# Designing a minibinder against a putative Streptomyces endonuclease

The target is a putative restriction endonuclease domain-containing protein from an unclassified Streptomyces, and the sequence used may be one domain of it.

Target sequence: MSAPMSYRPDVFRMILEVTSSNWADDTGTKVDAYARADVPVYVIADRHHDEVVIYTDPRAARYRLRRTFKRGTTLPLPDHLGVNIELSVDMLLD

The starting binder had 87 residues: MSKLKNAILKIFYDPDDDDEDYIIALFDKDDNDPLLAVRVDEEDVKKFAKQLLKAGEEFSKLEPAVFEDDNGDFLKNIKEELEALRR

Backbone model:
Amino acid sequence: MSAPMSYRPDVFRMILEVTSSNWADDTGTKVDAYARADVPVYVIADRHHDEVVIYTDPRAARYRLRRTFKRGTTLPLPDHLGVNIELSVDMLLD
Amino acid sequence: MSKLKNAILKIFYDPDDDDEDYIIALFDKDDNDPLLAVRVDEEDVKKFAKQLLKAGEEFSKLEPAVFEDDNGDFLKNIKEELEALRR
Repeated sequence: MSAPMSYRPDVFRMILEVTSSNWADDTGTKVDAYARADVPVYVIADRHHDEVVIYTDPRAARYRLRRTFKRGTTLPLPDHLGVNIELSVDMLLD
Repeated sequence: MSKLKNAILKIFYDPDDDDEDYIIALFDKDDNDPLLAVRVDEEDVKKFAKQLLKAGEEFSKLEPAVFEDDNGDFLKNIKEELEALRR
């Protein structure tokens, strides 16, 4: 019996999800759930489509901005993330 | 200076998901403020945790992980490997 500690998603400044070979879940449904929770930045490293997608500006349970990044690029991080780290598309998709 | 925070890396198993998803999360060391969460499958946990810790080692601001789960030896073994990298 686990007694885990769960964090509400909206406490994080950025949430990133890396898809796997077992991606049976509907990532579209998850995107709307994160927007409903007011997560300011949601990122999907989509290995199935070989791209990284960044969703921002959640309003009325939907993200208003969607940007796609391809291999060979580095993700723009939120100004107020608080950690000086570089996240490359290649790192996230490999 | 507020852009260069000391951070703590934690890894948990998220039982509220319908799969065995794991979260690699960074928190501000000083006020425990949540910063970044990376959700990965079990097979990706060690790789991404090592990559994040290596970047933190370059900045000397990240601390070794604190693990909270009841998933047996998996996260315990990961924690031991991550702590060995900090020697």

The site included a target strand running from Met14 to Val18, the loop just before it, and a second loop around Gly82 to Glu86. In the starting model, the binder's third strand paired with that target strand through backbone hydrogen bonds, while its first helix lay against the target's Ile85, Met91 and Leu92.

Every structure and every effect on binding described here was computed rather than measured. Each trial made replacements in the binder and was compared with the baseline, the best design up to that point.

## Trial 1: L35K and L52R

With L35K and L52R, predicted affinity was far lower, and the baseline stayed. The binder's Leu35, on the third strand, had hydrogen-bonded through its backbone to the target's Arg13 and Met14 and rested against Arg13, Gly82 and Val83. Its Leu52, in the first helix, had only grazed the target's Ile85.

The variant had no reliable pose, so its contacts are unknown. Lysine may have been repelled by the target's Arg13, or either new charge may have disturbed the binder's own packing.

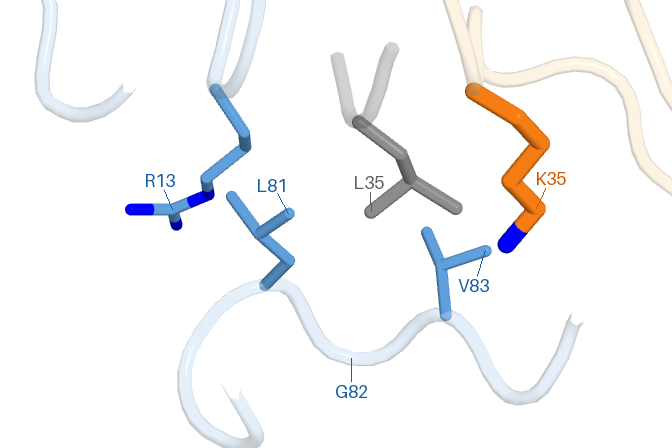
L35K is shown with the target's Arg13, Leu81, Gly82 and Val83, with the old side chain in gray, the new one in orange and target residues in blue. These views use one predicted model apiece and draw its polar contacts as dashes; the text goes by what most predictions agree on, which may be fewer bonds.

## Trial 2: L26I and F59W

L26I and F59W left predicted affinity about the same, and neither was kept. On the binder's second strand, Leu26 had touched the target's Val83, whereas isoleucine just brushed Ile85. In the first helix, tryptophan lost the contact Phe59 had made with the target's Asn84. The salt bridge from binder Asp17 to target Lys30 also disappeared, suggesting that these contacts contributed little in this pose.

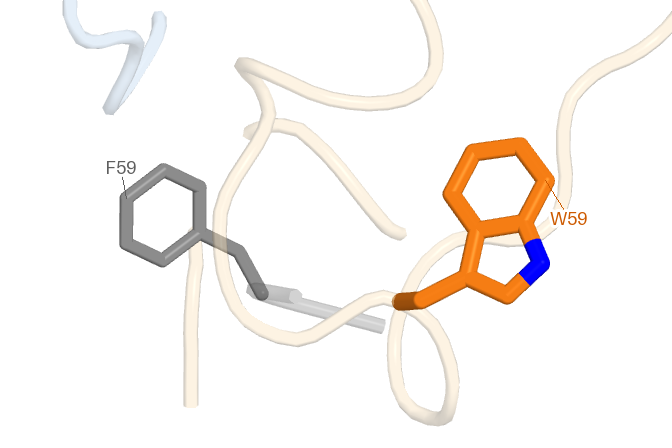
F59W is shown with the old binder laid onto the new pose and no target residue close enough to draw.

## Trial 3: D16N and L26R

Predicted affinity was lower with D16N and L26R, which were discarded. In a binder loop, Asn16 hydrogen-bonded to the target's Ser6, which aspartate had hardly reached. Arg26 lay against the target's Ile85 instead of Val83, and the pose shifted. A charge among these nonpolar side chains may have cost more than the hydrogen bond supplied.

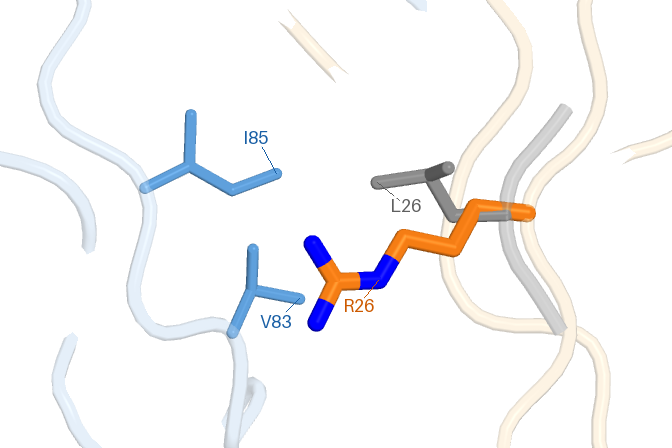
L26R is shown with the target's Val83 and Ile85.

## Trial 4: D41S and D44Q

The pair D41S and D44Q gave far lower predicted affinity and was dropped. The binder's Asp41, in the loop after the third strand, had lightly touched the target's Ser20, and its helical Asp44 had formed a salt bridge with the target's Arg47. No dependable pose emerged. Glutamine cannot reproduce that charge pairing, a plausible cause, although losing Asp41 may also have mattered.

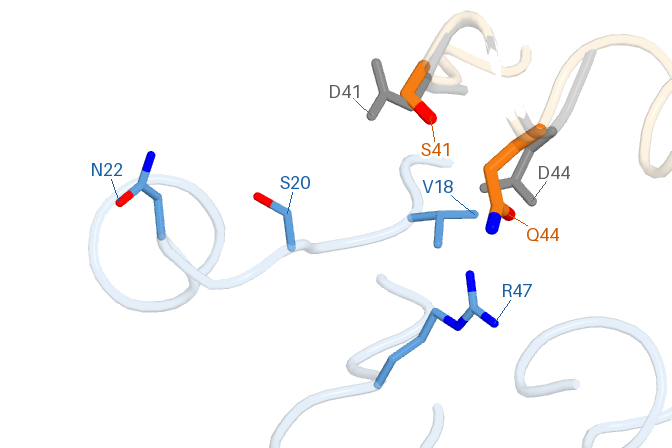
D44Q and D41S are shown with the target's Val18, Ser20, Asn22 and Arg47.

## Trial 5: K3Q and F12L

K3Q and F12L made no real difference to predicted affinity, so the baseline stood. Gln3, near the binder's N-terminus, gave up lysine's faint contact with the target's Asn84. On the first strand, Leu12 met the target's Tyr7 as phenylalanine had, so an aromatic ring seemed unnecessary there.

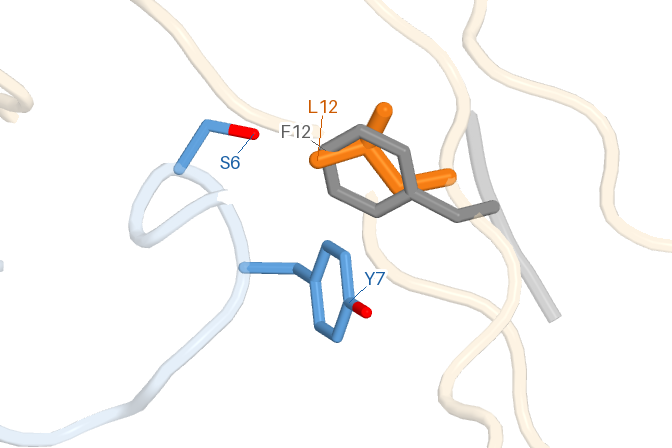
F12L is shown with the target's Ser6 and Tyr7.

## Trial 6: K5R and D16E

Predicted affinity held roughly level with K5R and D16E, and neither was retained. The binder's Arg5 added a backbone hydrogen bond to the target's Gly82 but, like lysine, put a positive charge near the target's Arg13. Glu16 lost the marginal contact with the target's Ser6. Meanwhile, binder Ile23 took over from Phe12 and Phe27 against target Tyr7, so gains and losses may have cancelled.

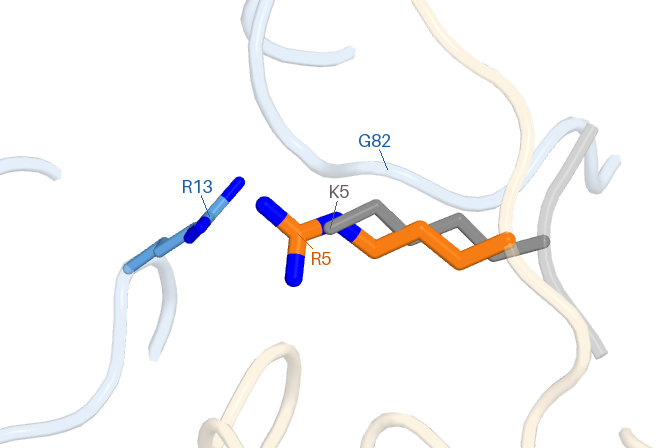
K5R is shown with the target's Arg13 and Gly82.

## Trial 7: V38L and F59Y

After V38L and F59Y, predicted affinity was essentially unchanged, as was the baseline. On the binder's third strand, leucine kept valine's contact with the target's Leu16, a nonpolar partner that apparently accepted either size. Tyr59, like tryptophan earlier, made no lasting contact with the target.

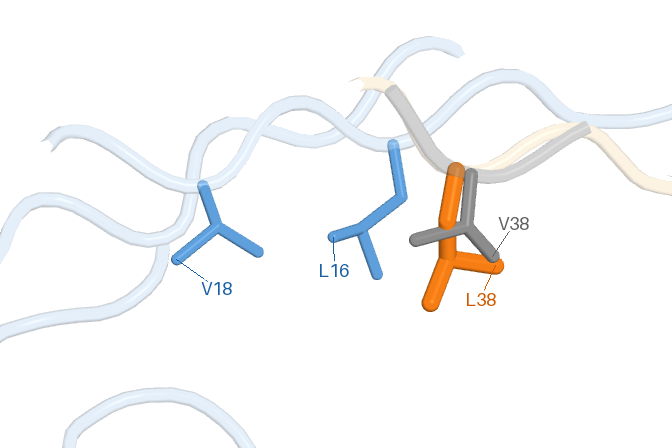
V38L is shown with the target's Leu16 and Val18.

## Trial 8: A37I and R39M

A37I and R39M brought far lower predicted affinity and were set aside. Both sat on the binder's pairing strand and kept their backbone hydrogen bonds, position 37 to the target's Met14 and Leu16, and position 39 to Leu16 and Val18. Methionine even removed a positive charge near the target's Lys30, yet the pose shifted.

The retained contacts do not explain so large a loss. Isoleucine may have crowded the target's Phe12, or arginine's charge may have been useful beside the target's Glu17.

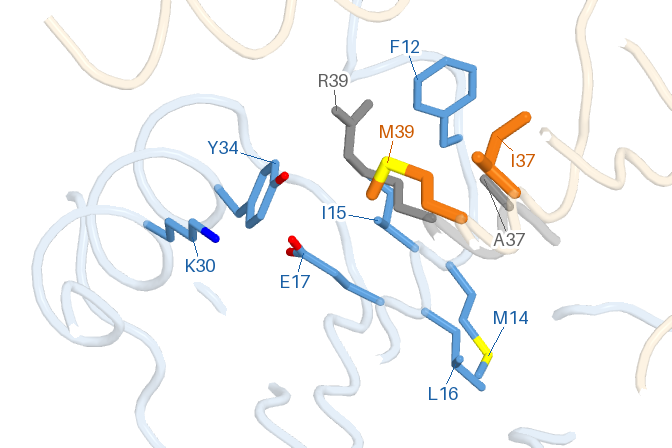
R39M and A37I are shown with the target's Phe12, Met14, Ile15, Leu16, Glu17, Lys30 and Tyr34.

## Trial 9: K3R and L35V

With K3R and L35V, predicted affinity stayed about level, and neither went forward. The binder's Arg3 only skimmed the target's Gly82 and Asn84. Val35 preserved the strand pairing and the contact with target Arg13 but no longer reached Gly82 or Val83. A smaller nonpolar residue thus seemed tolerable where lysine had accompanied a large loss.

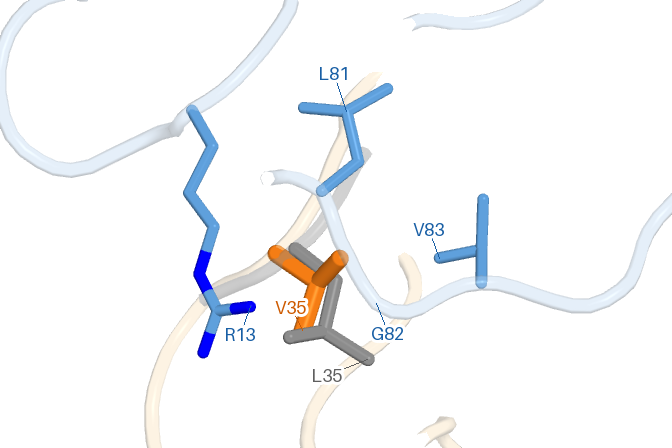
L35V is shown with the target's Arg13, Leu81, Gly82 and Val83.

## Trial 10: P34A and G56L

P34A and G56L gave higher predicted affinity, and this design became the baseline. Early in the binder's third strand, alanine kept proline's contacts with the target's Val11 and Phe12. In the first helix, Leu56 reached the target's Ile85, where glycine had made no stable contact. Elsewhere, binder Lys10 hydrogen-bonded to target Tyr7, and binder Asp19 formed a salt bridge with target Lys30.

Leucine offers nonpolar surface and favors a helix more than glycine does, while alanine fits strand geometry more easily than proline. Either or both could account for the gain.

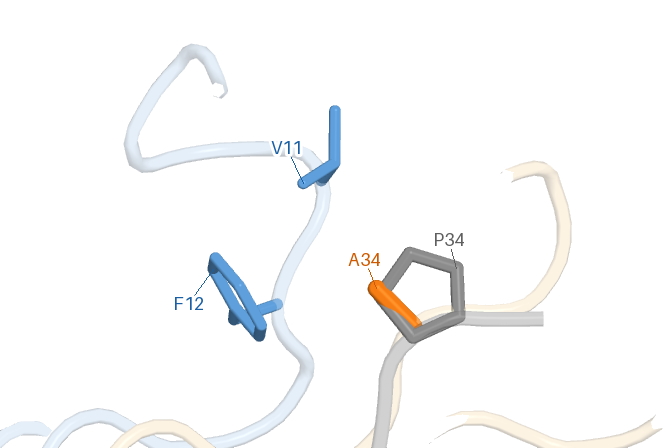
P34A is shown with the target's Val11 and Phe12.

## Trial 11: M1H and K61G

Predicted affinity was higher with M1H and K61G, so both joined P34A and G56L in the baseline. The binder's His1 lost methionine's slight contact with the target's Asn84. Position 61, just past the first helix, had no persistent target contact as either residue. These contacts leave the gain unexplained, though glycine may have eased the turn out of the helix.

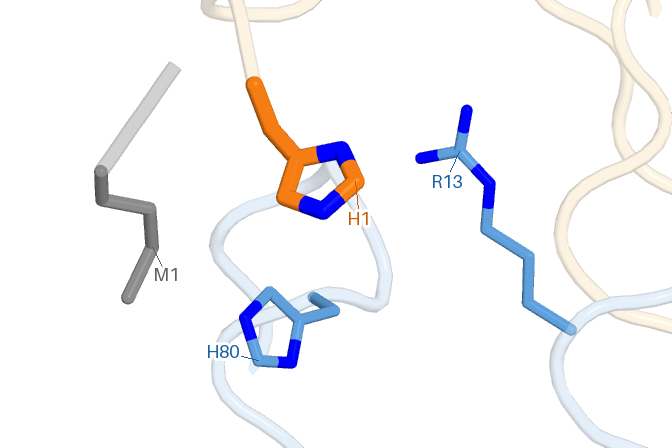
M1H is shown with the target's Arg13 and His80, with the old binder laid onto the new pose.

## Trial 12: F48I and F59V

F48I and F59V resulted in lower predicted affinity and were not kept. The binder's helical Phe48 had nestled against the target's Val18, Met91 and Leu92, whereas isoleucine scarcely reached Met91.

In this baseline, binder Phe59 lay along the target's Asn84, Ile85 and Glu86, with a backbone hydrogen bond to Asn84. Valine retained only side-by-side contact with Asn84, and binder Ser60 lost its hydrogen bond to that residue's backbone. Both smaller side chains probably left surface uncovered.

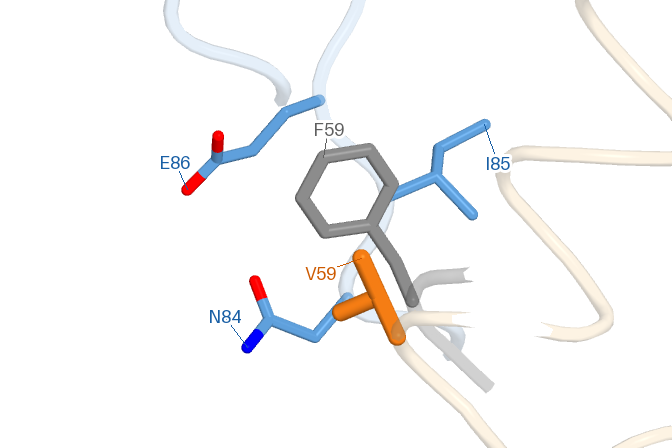
F59V is shown with the target's Asn84, Ile85 and Glu86.

## Trial 13: D33A and A55E

Lower predicted affinity followed D33A and A55E, leaving the baseline in place. Alanine removed the salt bridge between the binder's Asp33, on the third strand, and the target's Arg13. In the helix, Glu55 went beyond alanine's light touch, meeting the target's Ile85 and hydrogen-bonding to the backbone of Glu86. The lost charge pair, or an acid placed beside acidic Glu86, may have outweighed those additions.

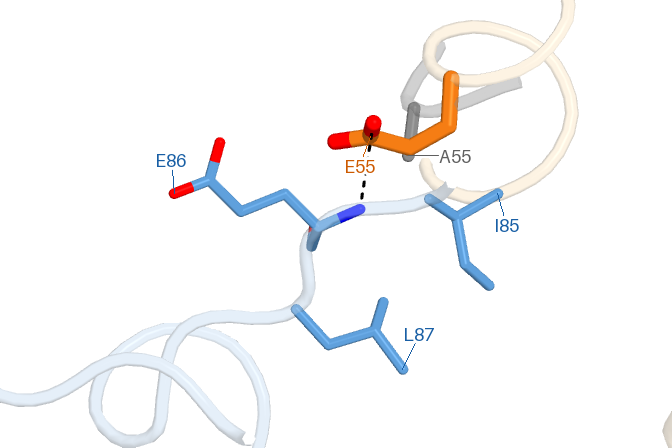
A55E is shown with the target's Ile85, Glu86 and Leu87.

## Trial 14: K3R and F59L

For K3R and F59L, predicted affinity was lower, and the baseline remained. The binder's Arg3 grazed the target's Gly82 just as lysine had. Leu59 still touched the target's Asn84 and Ile85 but missed Glu86. The hydrogen bonds from binder positions 59 and 60 to Asn84 vanished, as did binder Asp33's salt bridge. Since K3R had appeared in a neutral trial, F59L was the likelier cause.

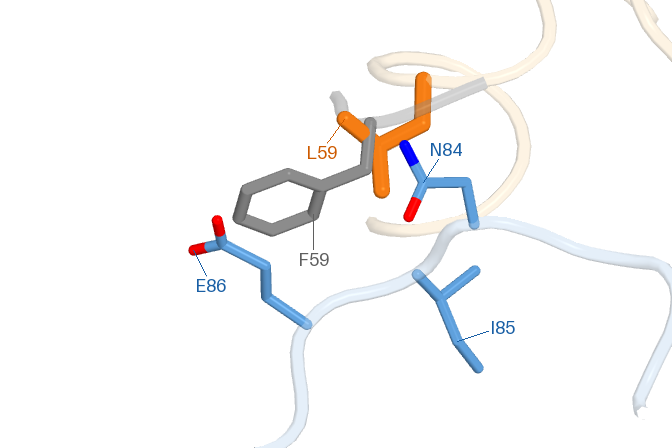
F59L is shown with the target's Asn84, Ile85 and Glu86.

## Trial 15: D17S and S60E

D17S and S60E were predicted to give lower affinity and were dropped. The binder's loop residue Ser17 lost what had become a weak contact with the target's Lys30. Glu60 kept serine's hydrogen bond to the target's Asn84 backbone and added contact with Val83. However, binder Leu56 left target Ile85, and binder Phe59 lost its backbone hydrogen bond, suggesting that the longer side chain unseated the helix end.

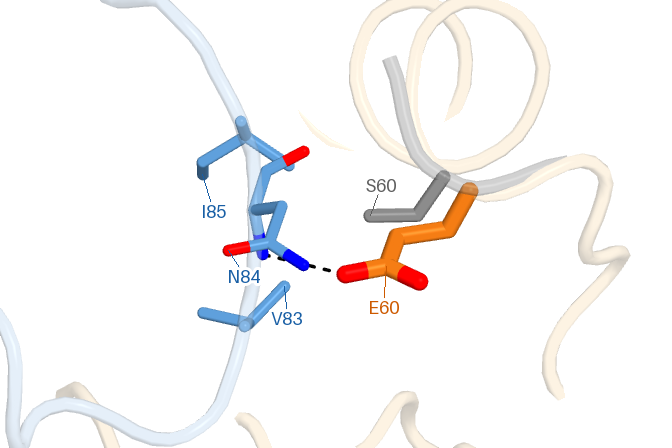
S60E is shown with the target's Val83, Asn84 and Ile85.

## Trial 16: F59L and S60D

The baseline was kept over F59L and S60D, whose predicted affinity was lower. The binder's Leu59 touched only the target's Ile85, Asp60 made no sustained contact, and neither hydrogen-bonded to the target's Asn84. Shrinking position 59 had mattered alongside each partner tried, so the added effect of aspartate was uncertain.

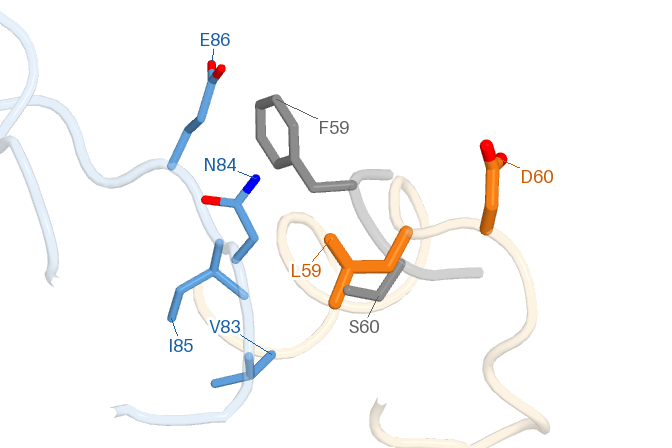
F59L and S60D are shown with the target's Val83, Asn84, Ile85 and Glu86.

## What this target wants from a binder

The best design came from trial 11 and carried M1H, P34A, G56L and K61G. Its predicted affinity was far higher than the starting binder's, and its interface was modelled with confidence.

Final sequence: HSKLKNAILKIFYDPDDDDEDYIIALFDKDDNDALLAVRVDEEDVKKFAKQLLKALEEFSGLEPAVFEDDNGDFLKNIKEELEALRR

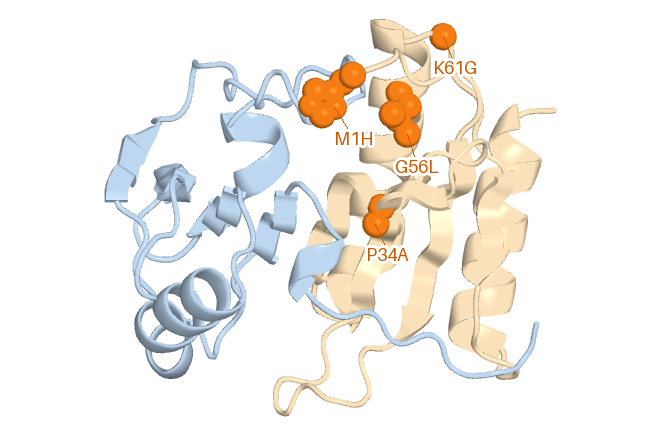
The whole final complex is shown with the target in pale blue, the binder in pale orange and the side chains that differ from the start as orange spheres.

Because replacements came in pairs, preferences at single positions remain inferences. The predictions favor a binder strand whose positions 35, 37 and 39 pair with the target's backbone from Arg13 to Val18. They favor alanine at binder positions 34 and 37, arginine at 39, and modest nonpolar side chains at 26, 35 and 38. Binder Asp33 and Asp44 appear worth keeping opposite the target's Arg13 and Arg47.

Along the binder's helix, the predictions favor Phe48 against the target's Val18, Met91 and Leu92, Leu56 against Ile85, and Phe59 with a small Ser60 beside Asn84. Larger rings at 59 were neutral in the starting design, but every trial with a smaller residue there gave lower predicted affinity in the later baseline. The predictions also argue against positive charges at binder positions 26, 35 and 52, acids at 55 and 60, and extra bulk at 37.